The target is an N-acetyltransferase domain-containing protein.

Target sequence: MNIRQVDEAIRLIPYYRNDAVSLAWYQDIEICRQVDNQEEPYDLDQLHRMYDYLCAHGQCYYIEYQGSLVGDVSLCEDGEVAIVIGKNYQNQGIGRRCIQAMIQLATEQALPAVKARIYRFNHRSRHLFESLGFIKIAEEWYQLDLPS

Starting nanobody, numbered sequentially along the chain: EVQLVESGGGVVQPGGSLRLSCAASGFLFSNYAMHWVRQAPGKGPEWVSSIYATLGYPLYADSVKGRFTISRDNSKNTLYLQMNSLRPEDTALYYCARTERRPWFFGPGGLNFDYSSQGTLVTVSS

Predicted starting complex, target first:
Amino acid sequence: MNIRQVDEAIRLIPYYRNDAVSLAWYQDIEICRQVDNQEEPYDLDQLHRMYDYLCAHGQCYYIEYQGSLVGDVSLCEDGEVAIVIGKNYQNQGIGRRCIQAMIQLATEQALPAVKARIYRFNHRSRHLFESLGFIKIAEEWYQLDLPS
Amino acid sequence: EVQLVESGGGVVQPGGSLRLSCAASGFLFSNYAMHWVRQAPGKGPEWVSSIYATLGYPLYADSVKGRFTISRDNSKNTLYLQMNSLRPEDTALYYCARTERRPWFFGPGGLNFDYSSQGTLVTVSS
């Protein structure tokens, strides 16, 4: 897996073990609630199970913004995308640009669609994904069909 | 409304086989991991097997590896458990379960399910 240059400020760095940085994002209770509908922070075992799964079933990247790791983004082989951005870097357009990069990666892999699980209380993510053309296909599920 | 309806239980001799089915409705079946759980008389629930939504990757408890096979047919919204080489200790109420949690929230020791079926009895008589 290679570094993916998204734009002049953002690179996607292939996952490598960096617990001190990555665990901190998953200690934020609001992030855990918004992304996973959970009010418990991740412990290290759960964090490792997550990254092990994402790496085994797709591509997982750290988001490097202006030289700093600020979150992660992934694309699974079944077309599911997921993203977590640290609290201090949210609402700066970083998420949108990273999801666009995952759509491009899915196109390169000839996937028929990209999908995301978005809980109904996560209005920010819903708005973001809808602005990129994703359509709700079921409770908690949004999908963007790709050209075949 | 989410519904899970299992079938296929019964009485079988040691070394025999049974196939359990779990018909699912009321949700996008193909996007959810599905599970088999059993509960022997007088014991707590025991996780048996899971199958991930992503590519149908299977997981098994050590006690059933090599004897049981989990599978799914997303076109029929149906989950299966093929049980071969059955032993008396496999006697239990078997039920299927769904979780809304992502795959990394569950595993061999996890029993955090949001919906489960009522169960079908499997008896392996010695």

Every structure and binding outcome here is computed, and none is measured.

## Step 1: N31D and E100A

Does the nanobody with N31D and E100A outperform the starting design, our first incumbent?

Prediction: No, it does far worse.

Binder N31 hydrogen-bonds to target K115 and rests against W141, while binder E100 hydrogen-bonds to target N37 and, through a backbone bond, R117. The variant cannot be placed reliably on the target, and we cannot divide the blame between the mutations.

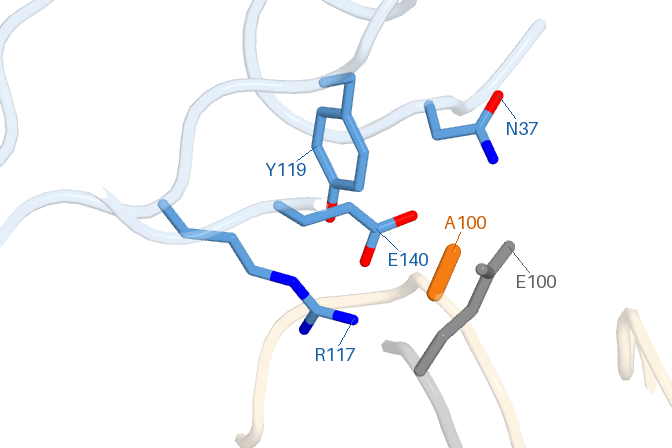
E100A near target N37, R117, Y119 and E140, with the old side chain gray, the new one orange and target residues blue. Dashes in these pictures mark polar contacts in a single prediction; the text goes by what most predictions agree on, which may be fewer bonds.

## Step 2: Y52R and F105D

If we built Y52R with F105D, would it beat the incumbent?

Prediction: Probably not; they would be about even.

Binder Y52 has no steady contact, whereas R52 leans on target Y53. F105D trades packing against target D36, Q38 and Y42 for a hydrogen bond to Q46 and a salt bridge to R49. Binder Y57 and W104 each lose some packing, so gains and losses may cancel.

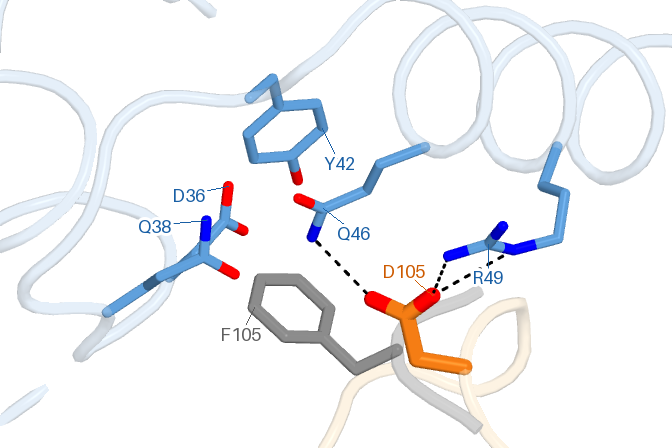
F105D with target D36, Q38, Y42, Q46 and R49.

## Step 3: L28I and F105Y

Do L28I and F105Y make a stronger binder than the incumbent, or a weaker one?

Prediction: Neither; it binds about equally.

Binder I28 still meets target I137 and A138 but misses W141. Binder Y105 hydrogen-bonds to target Q38 and lies against Q46, leaving D36 and Y42. Together, these conservative swaps rearrange contacts to no apparent advantage.

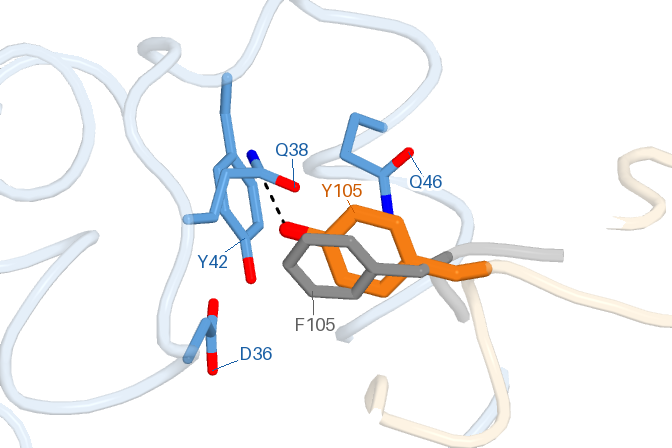
F105Y with target D36, Q38, Y42 and Q46.

## Step 4: N31W

Is it fair to say that N31W outperforms the incumbent?

Prediction: No, it underperforms.

Asparagine offers a compact amide that bonds to target K115 beside W141. Tryptophan is much bulkier and lacks that acceptor oxygen. Either difference could matter, but the variant yields no dependable pose to inspect.

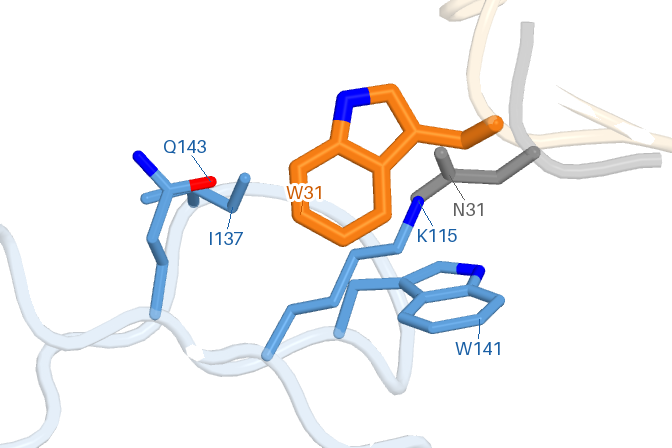
N31W with target K115, I137, W141 and Q143.

## Step 5: Y52F

Suppose we made Y52F: would it beat the incumbent?

Prediction: Probably not; it would fall short.

Only a hydroxyl is removed, from a binder residue with no steady target contact at this stage. The variant's placement is uncertain, and the contacts do not explain the loss.

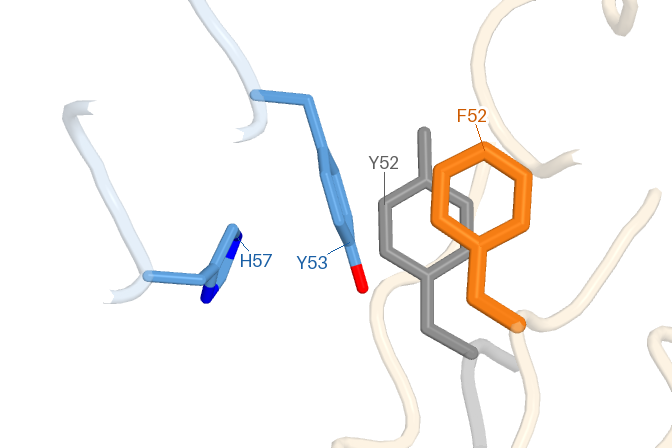
Y52F with target Y53 and H57.

## Step 6: E100D

Which better describes E100D, stronger than the incumbent or weaker?

Prediction: A stronger binder.

Binder E100 holds its negative charge near target E140. Aspartate, one carbon shorter, avoids that encounter, keeps the bonds to target N37 and R117, and adds a backbone hydrogen bond to Y119. Reduced repulsion is a plausible reason for the gain. E100D joins the incumbent.

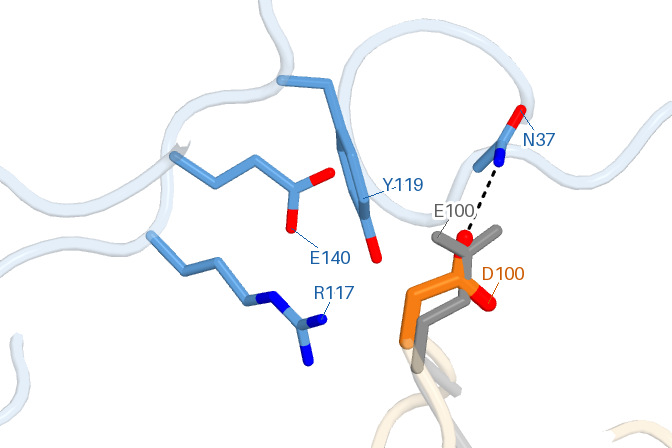
E100D with target N37, R117, Y119 and E140.

## Step 7: G56R and F105D

Can we say that G56R with F105D outperforms the incumbent?

Prediction: Yes, by a wide margin.

Binder G56 has no steady partner, but arginine reaches target loop residue E77 and forms a salt bridge. F105D exchanges aromatic packing for a hydrogen bond to target Q46 and a salt bridge to R49, both helical residues. Binder T54 also gains a hydrogen bond to target H57, although binder D100 loses its bonds to target N37 and Y119.

Each new charge meets an opposite one, which probably helps. Since F105D only tied when paired with Y52R, we cannot credit it alone. Both mutations are carried forward.

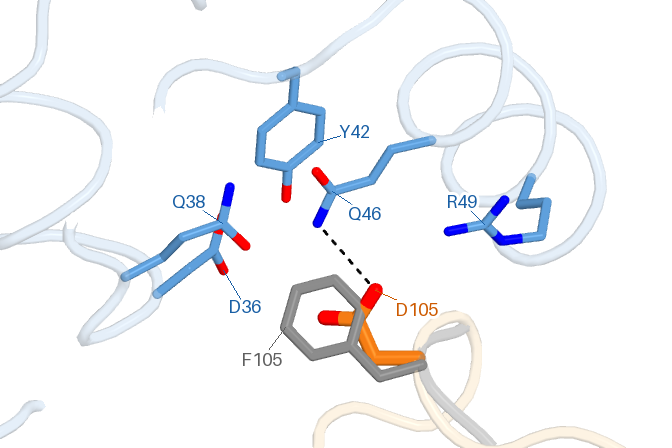
F105D with target D36, Q38, Y42, Q46 and R49.

## Step 8: Y57T

Would Y57T, once built, beat this incumbent?

Prediction: Probably not; it would fall far short.

Binder Y57 lies against the target helix at A56 and H57, while threonine makes no steady contact. Binder R56 also shifts its packing from target E77 to H57. The ring may both cover the helix and help position its neighbor.

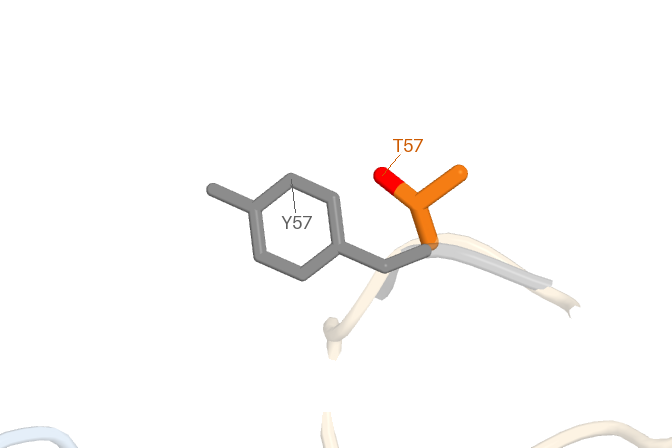
Y57T, with the old binder laid onto the new pose and no target residue close enough to draw.

## Step 9: N31Y and R56N

Is the variant with N31Y and R56N stronger or weaker than the incumbent?

Prediction: A much weaker binder.

Binder Y31 gives up the hydrogen bond to target K115, finds one to Q143 and adds packing against I137. Binder N56, short and neutral, loses target E77 altogether. The missing salt bridge is a suspect, but either mutation could contribute.

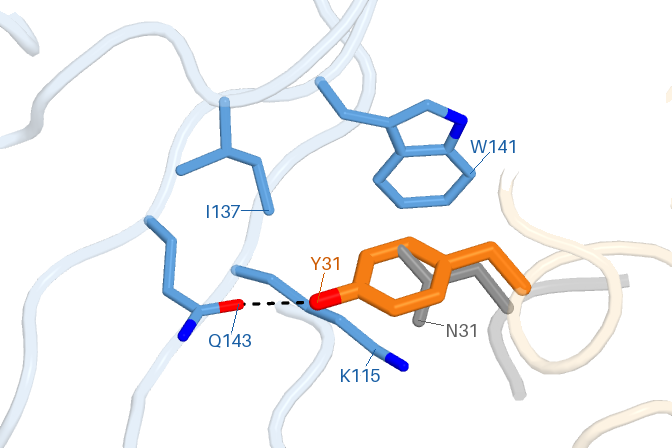
N31Y with target K115, I137, W141 and Q143.

## Step 10: R56Y

Does R56Y outperform the incumbent?

Prediction: No, it trails by a long way.

Tyrosine replaces neither the salt bridge nor the packing with target E77. Nearby, binder T54 loses target H57, and binder Y57 loses target A56. This single mutation suggests that bulk is insufficient at position 56, and that arginine's charge and reach matter.

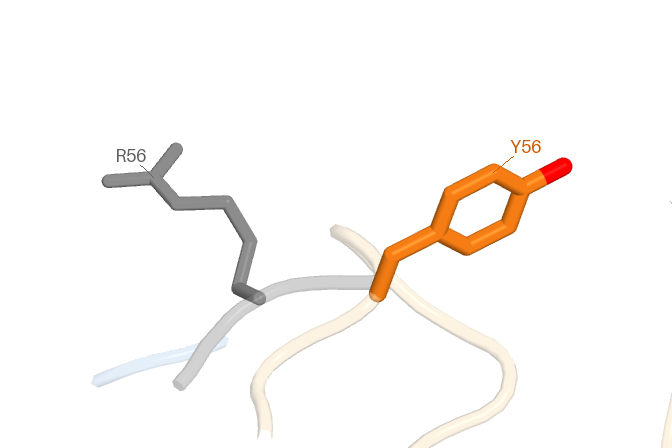
R56Y, with the old binder laid onto the new pose and no target residue near enough to show.

## Step 11: T54S

If we made T54S, would it come out ahead of the incumbent?

Prediction: Probably not; it would fall behind.

Serine keeps the hydrogen bond to target H57 but loses threonine's packing against H57 and D78. Farther off, binder D105 loses its salt bridge to target R49. Threonine's methyl group seems to contribute a fit that the hydroxyl alone cannot.

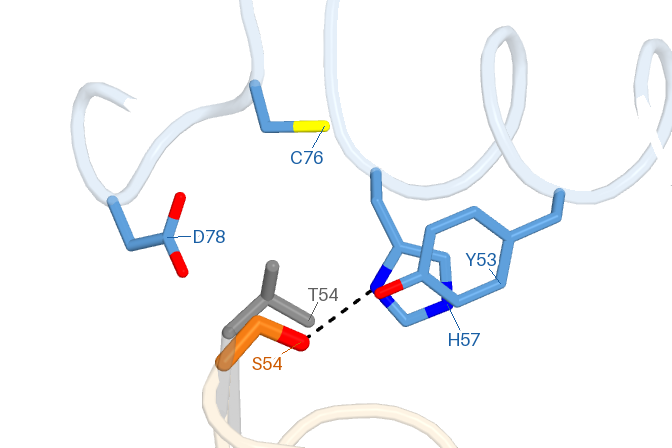
T54S with target Y53, H57, C76 and D78.

## Step 12: Y52L

Does Y52L make the incumbent a stronger binder or a weaker one?

Prediction: A far weaker one.

By now binder Y52 sits against target Y53 and H57, and leucine touches both as well. Binder Y57 loses target A56 and the bonds around binder D100 rearrange, but this hardly explains so large a drop. Taken with Y52F, it hints that a hydrophobic side chain alone is not enough.

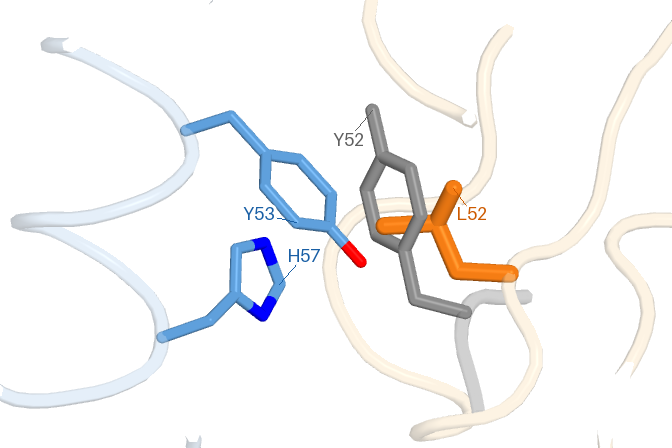
Y52L with target Y53 and H57.

## Step 13: Y32M and W104K

Is it true that Y32M with W104K outperforms the incumbent?

Prediction: No, it underperforms severely.

Binder W104 spreads across target R49, M50 and Y53 and hydrogen-bonds to Y42. Lysine gives up that packing and bond, pairing instead with target D36 and Q38. Y32M removes a hydrogen bond to target W141, and binder R102 loses its links to target V35 and E80. Uncovering the helix is probably costly, though the mutations are not separated.

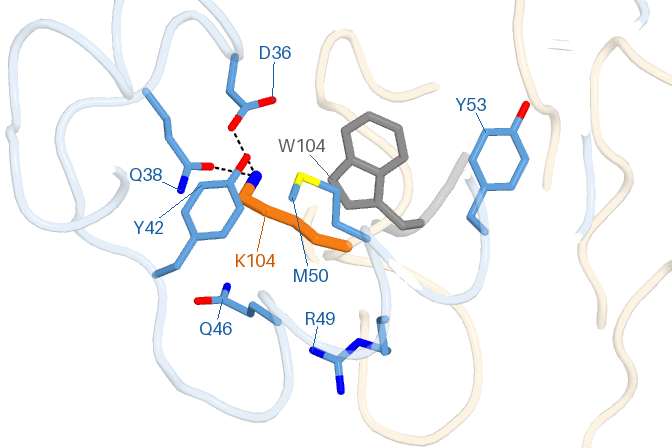
W104K with target D36, Q38, Y42, Q46, R49, M50 and Y53.

## Step 14: A33G

Assuming A33G were built, would it beat the incumbent?

Prediction: Probably not; it would bind less well.

Neither residue steadily touches the target, yet binder Y52 comes away from target Y53 and H57, and binder T54 loses its hydrogen bond to that histidine. Alanine may support these residues from within the nanobody better than flexible glycine can.

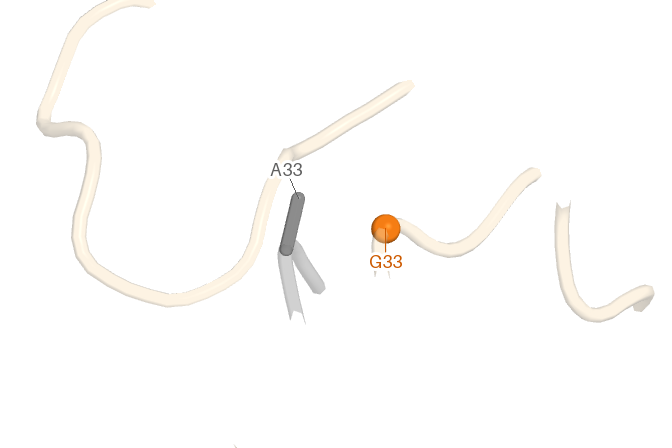
A33G, with no target residue close enough to draw.

## Step 15: R101L

Which is R101L, a stronger binder than the incumbent or a weaker one?

Prediction: A stronger one.

Binder R101 bonds to the backbone of target D36 and N37 in the starting design, but has no steady contact in the incumbent, and neither does leucine. Next door, binder D100 exchanges its backbone hydrogen bond to target R117 for a salt bridge. Removing the adjacent positive charge may free the aspartate for that pairing. R101L is carried forward.

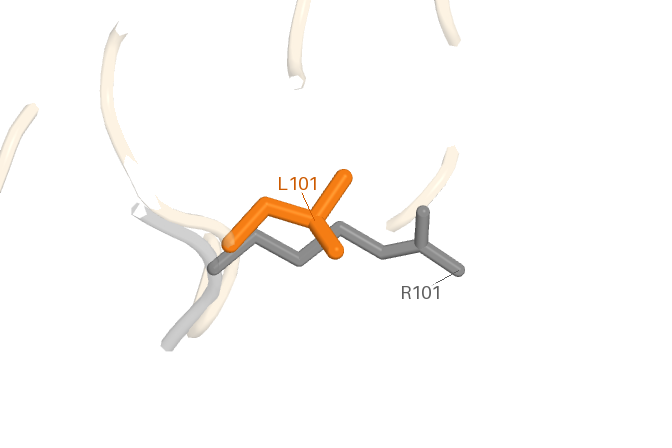
R101L, with no target residue near enough to show.

## Step 16: S30G and D100N

Can we claim that S30G with D100N outperforms the incumbent?

Prediction: No, they are about on par.

Binder position 30 only grazes target K115 in either form. Binder N100 replaces the salt bridge to target R117 with hydrogen bonds, and binder D105 loses its bridge to target R49. The tie suggests that neither bridge is indispensable here. The incumbent stays.

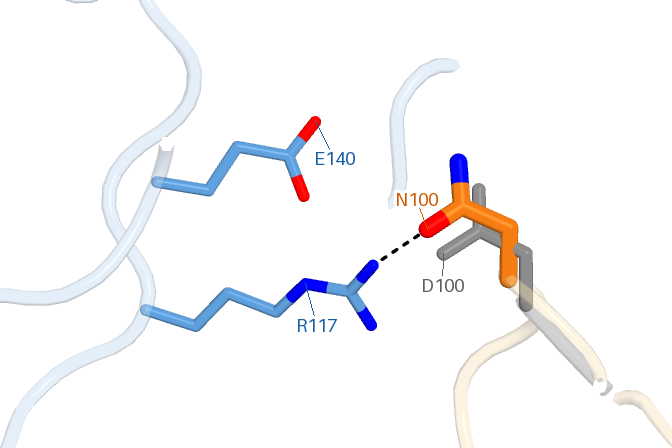
D100N with target R117 and E140.

## Step 17: S30D and T54N

Would a nanobody built with S30D and T54N beat the incumbent?

Prediction: Probably not; it would lag far behind.

Binder S30 brushes target K115, but aspartate makes no steady contact despite its complementary charge. T54N keeps packing against target D78 while losing both the packing and the hydrogen bond with H57. This fits the preference for threonine suggested by T54S, though S30D may share the blame.

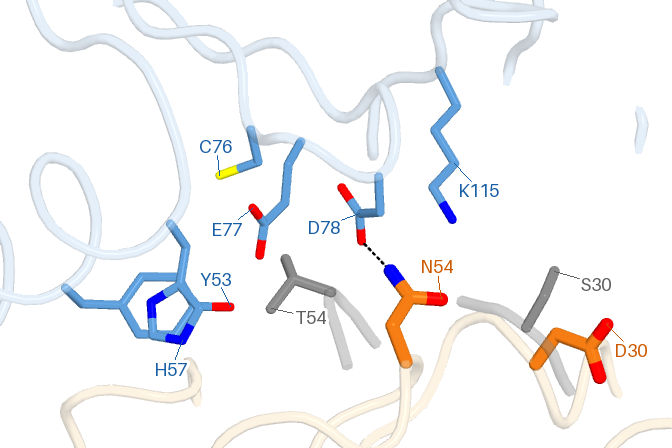
T54N and S30D with target Y53, H57, C76, E77, D78 and K115.

## Step 18: L28F and D100Y

With L28F and D100Y, is the binder stronger than the incumbent or weaker?

Prediction: Weaker.

Binder F28 keeps target I137 and A138 but loses W141. Binder Y100 has only a backbone hydrogen bond to target R117 in place of the salt bridge. Similar losses accompany the ties in steps 3 and 16, so the contacts leave this result unexplained, though the added bulk may fit poorly.

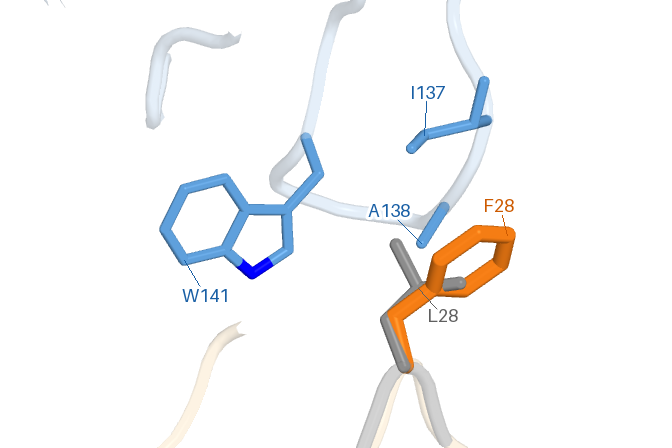
L28F with target I137, A138 and W141.

## What the predictions favor

The best design overall is the incumbent from step 15. It carries G56R, E100D, R101L and F105D, and is predicted to bind far better than the start, with a confidently modelled interface.

Its sequence: EVQLVESGGGVVQPGGSLRLSCAASGFLFSNYAMHWVRQAPGKGPEWVSSIYATLRYPLYADSVKGRFTISRDNSKNTLYLQMNSLRPEDTALYYCARTDLRPWDFGPGGLNFDYSSQGTLVTVSS

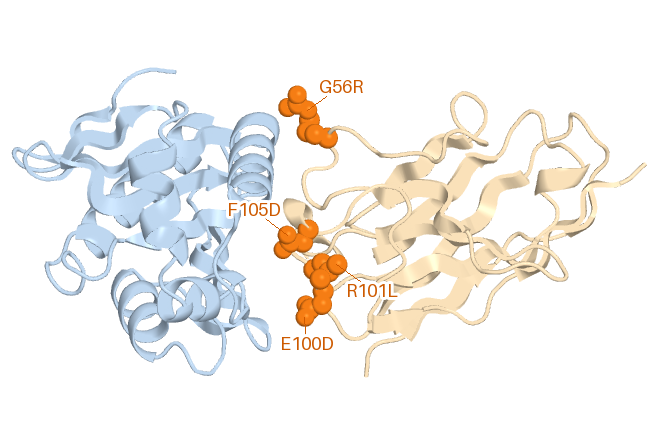
The whole final complex, with the target pale blue, the binder pale orange and side chains that differ from the start as orange spheres.

The predictions favor aromatic cover for the target's helical surface from R49 to H57, supplied by binder W104, Y52 and Y57, with binder P103 alongside. Threonine suits binder position 54, where it both packs against and hydrogen-bonds to target H57. On the target's strands, binder L28 provides hydrophobic contact with I137, A138 and W141, while binder N31 and Y32 hydrogen-bond to target K115 and W141 respectively.

Around this packing, they favor complementary charges: binder R56 for target E77, binder R102 for target D36 and E80, and binder D105 for target R49. Of these, R56 has the most direct support, while R102, like P103, is never varied. Binder position 100 appears to suit a short acid or amide facing target R117, and leucine is preferred to arginine at binder position 101.

The predictions disfavor trimming binder A33, T54 or Y57, putting a purely hydrophobic residue at 52, adding bulk at 31, and giving up the positive charge at 56. Replacing binder W104 with lysine also looks costly, although that evidence comes from a paired mutation.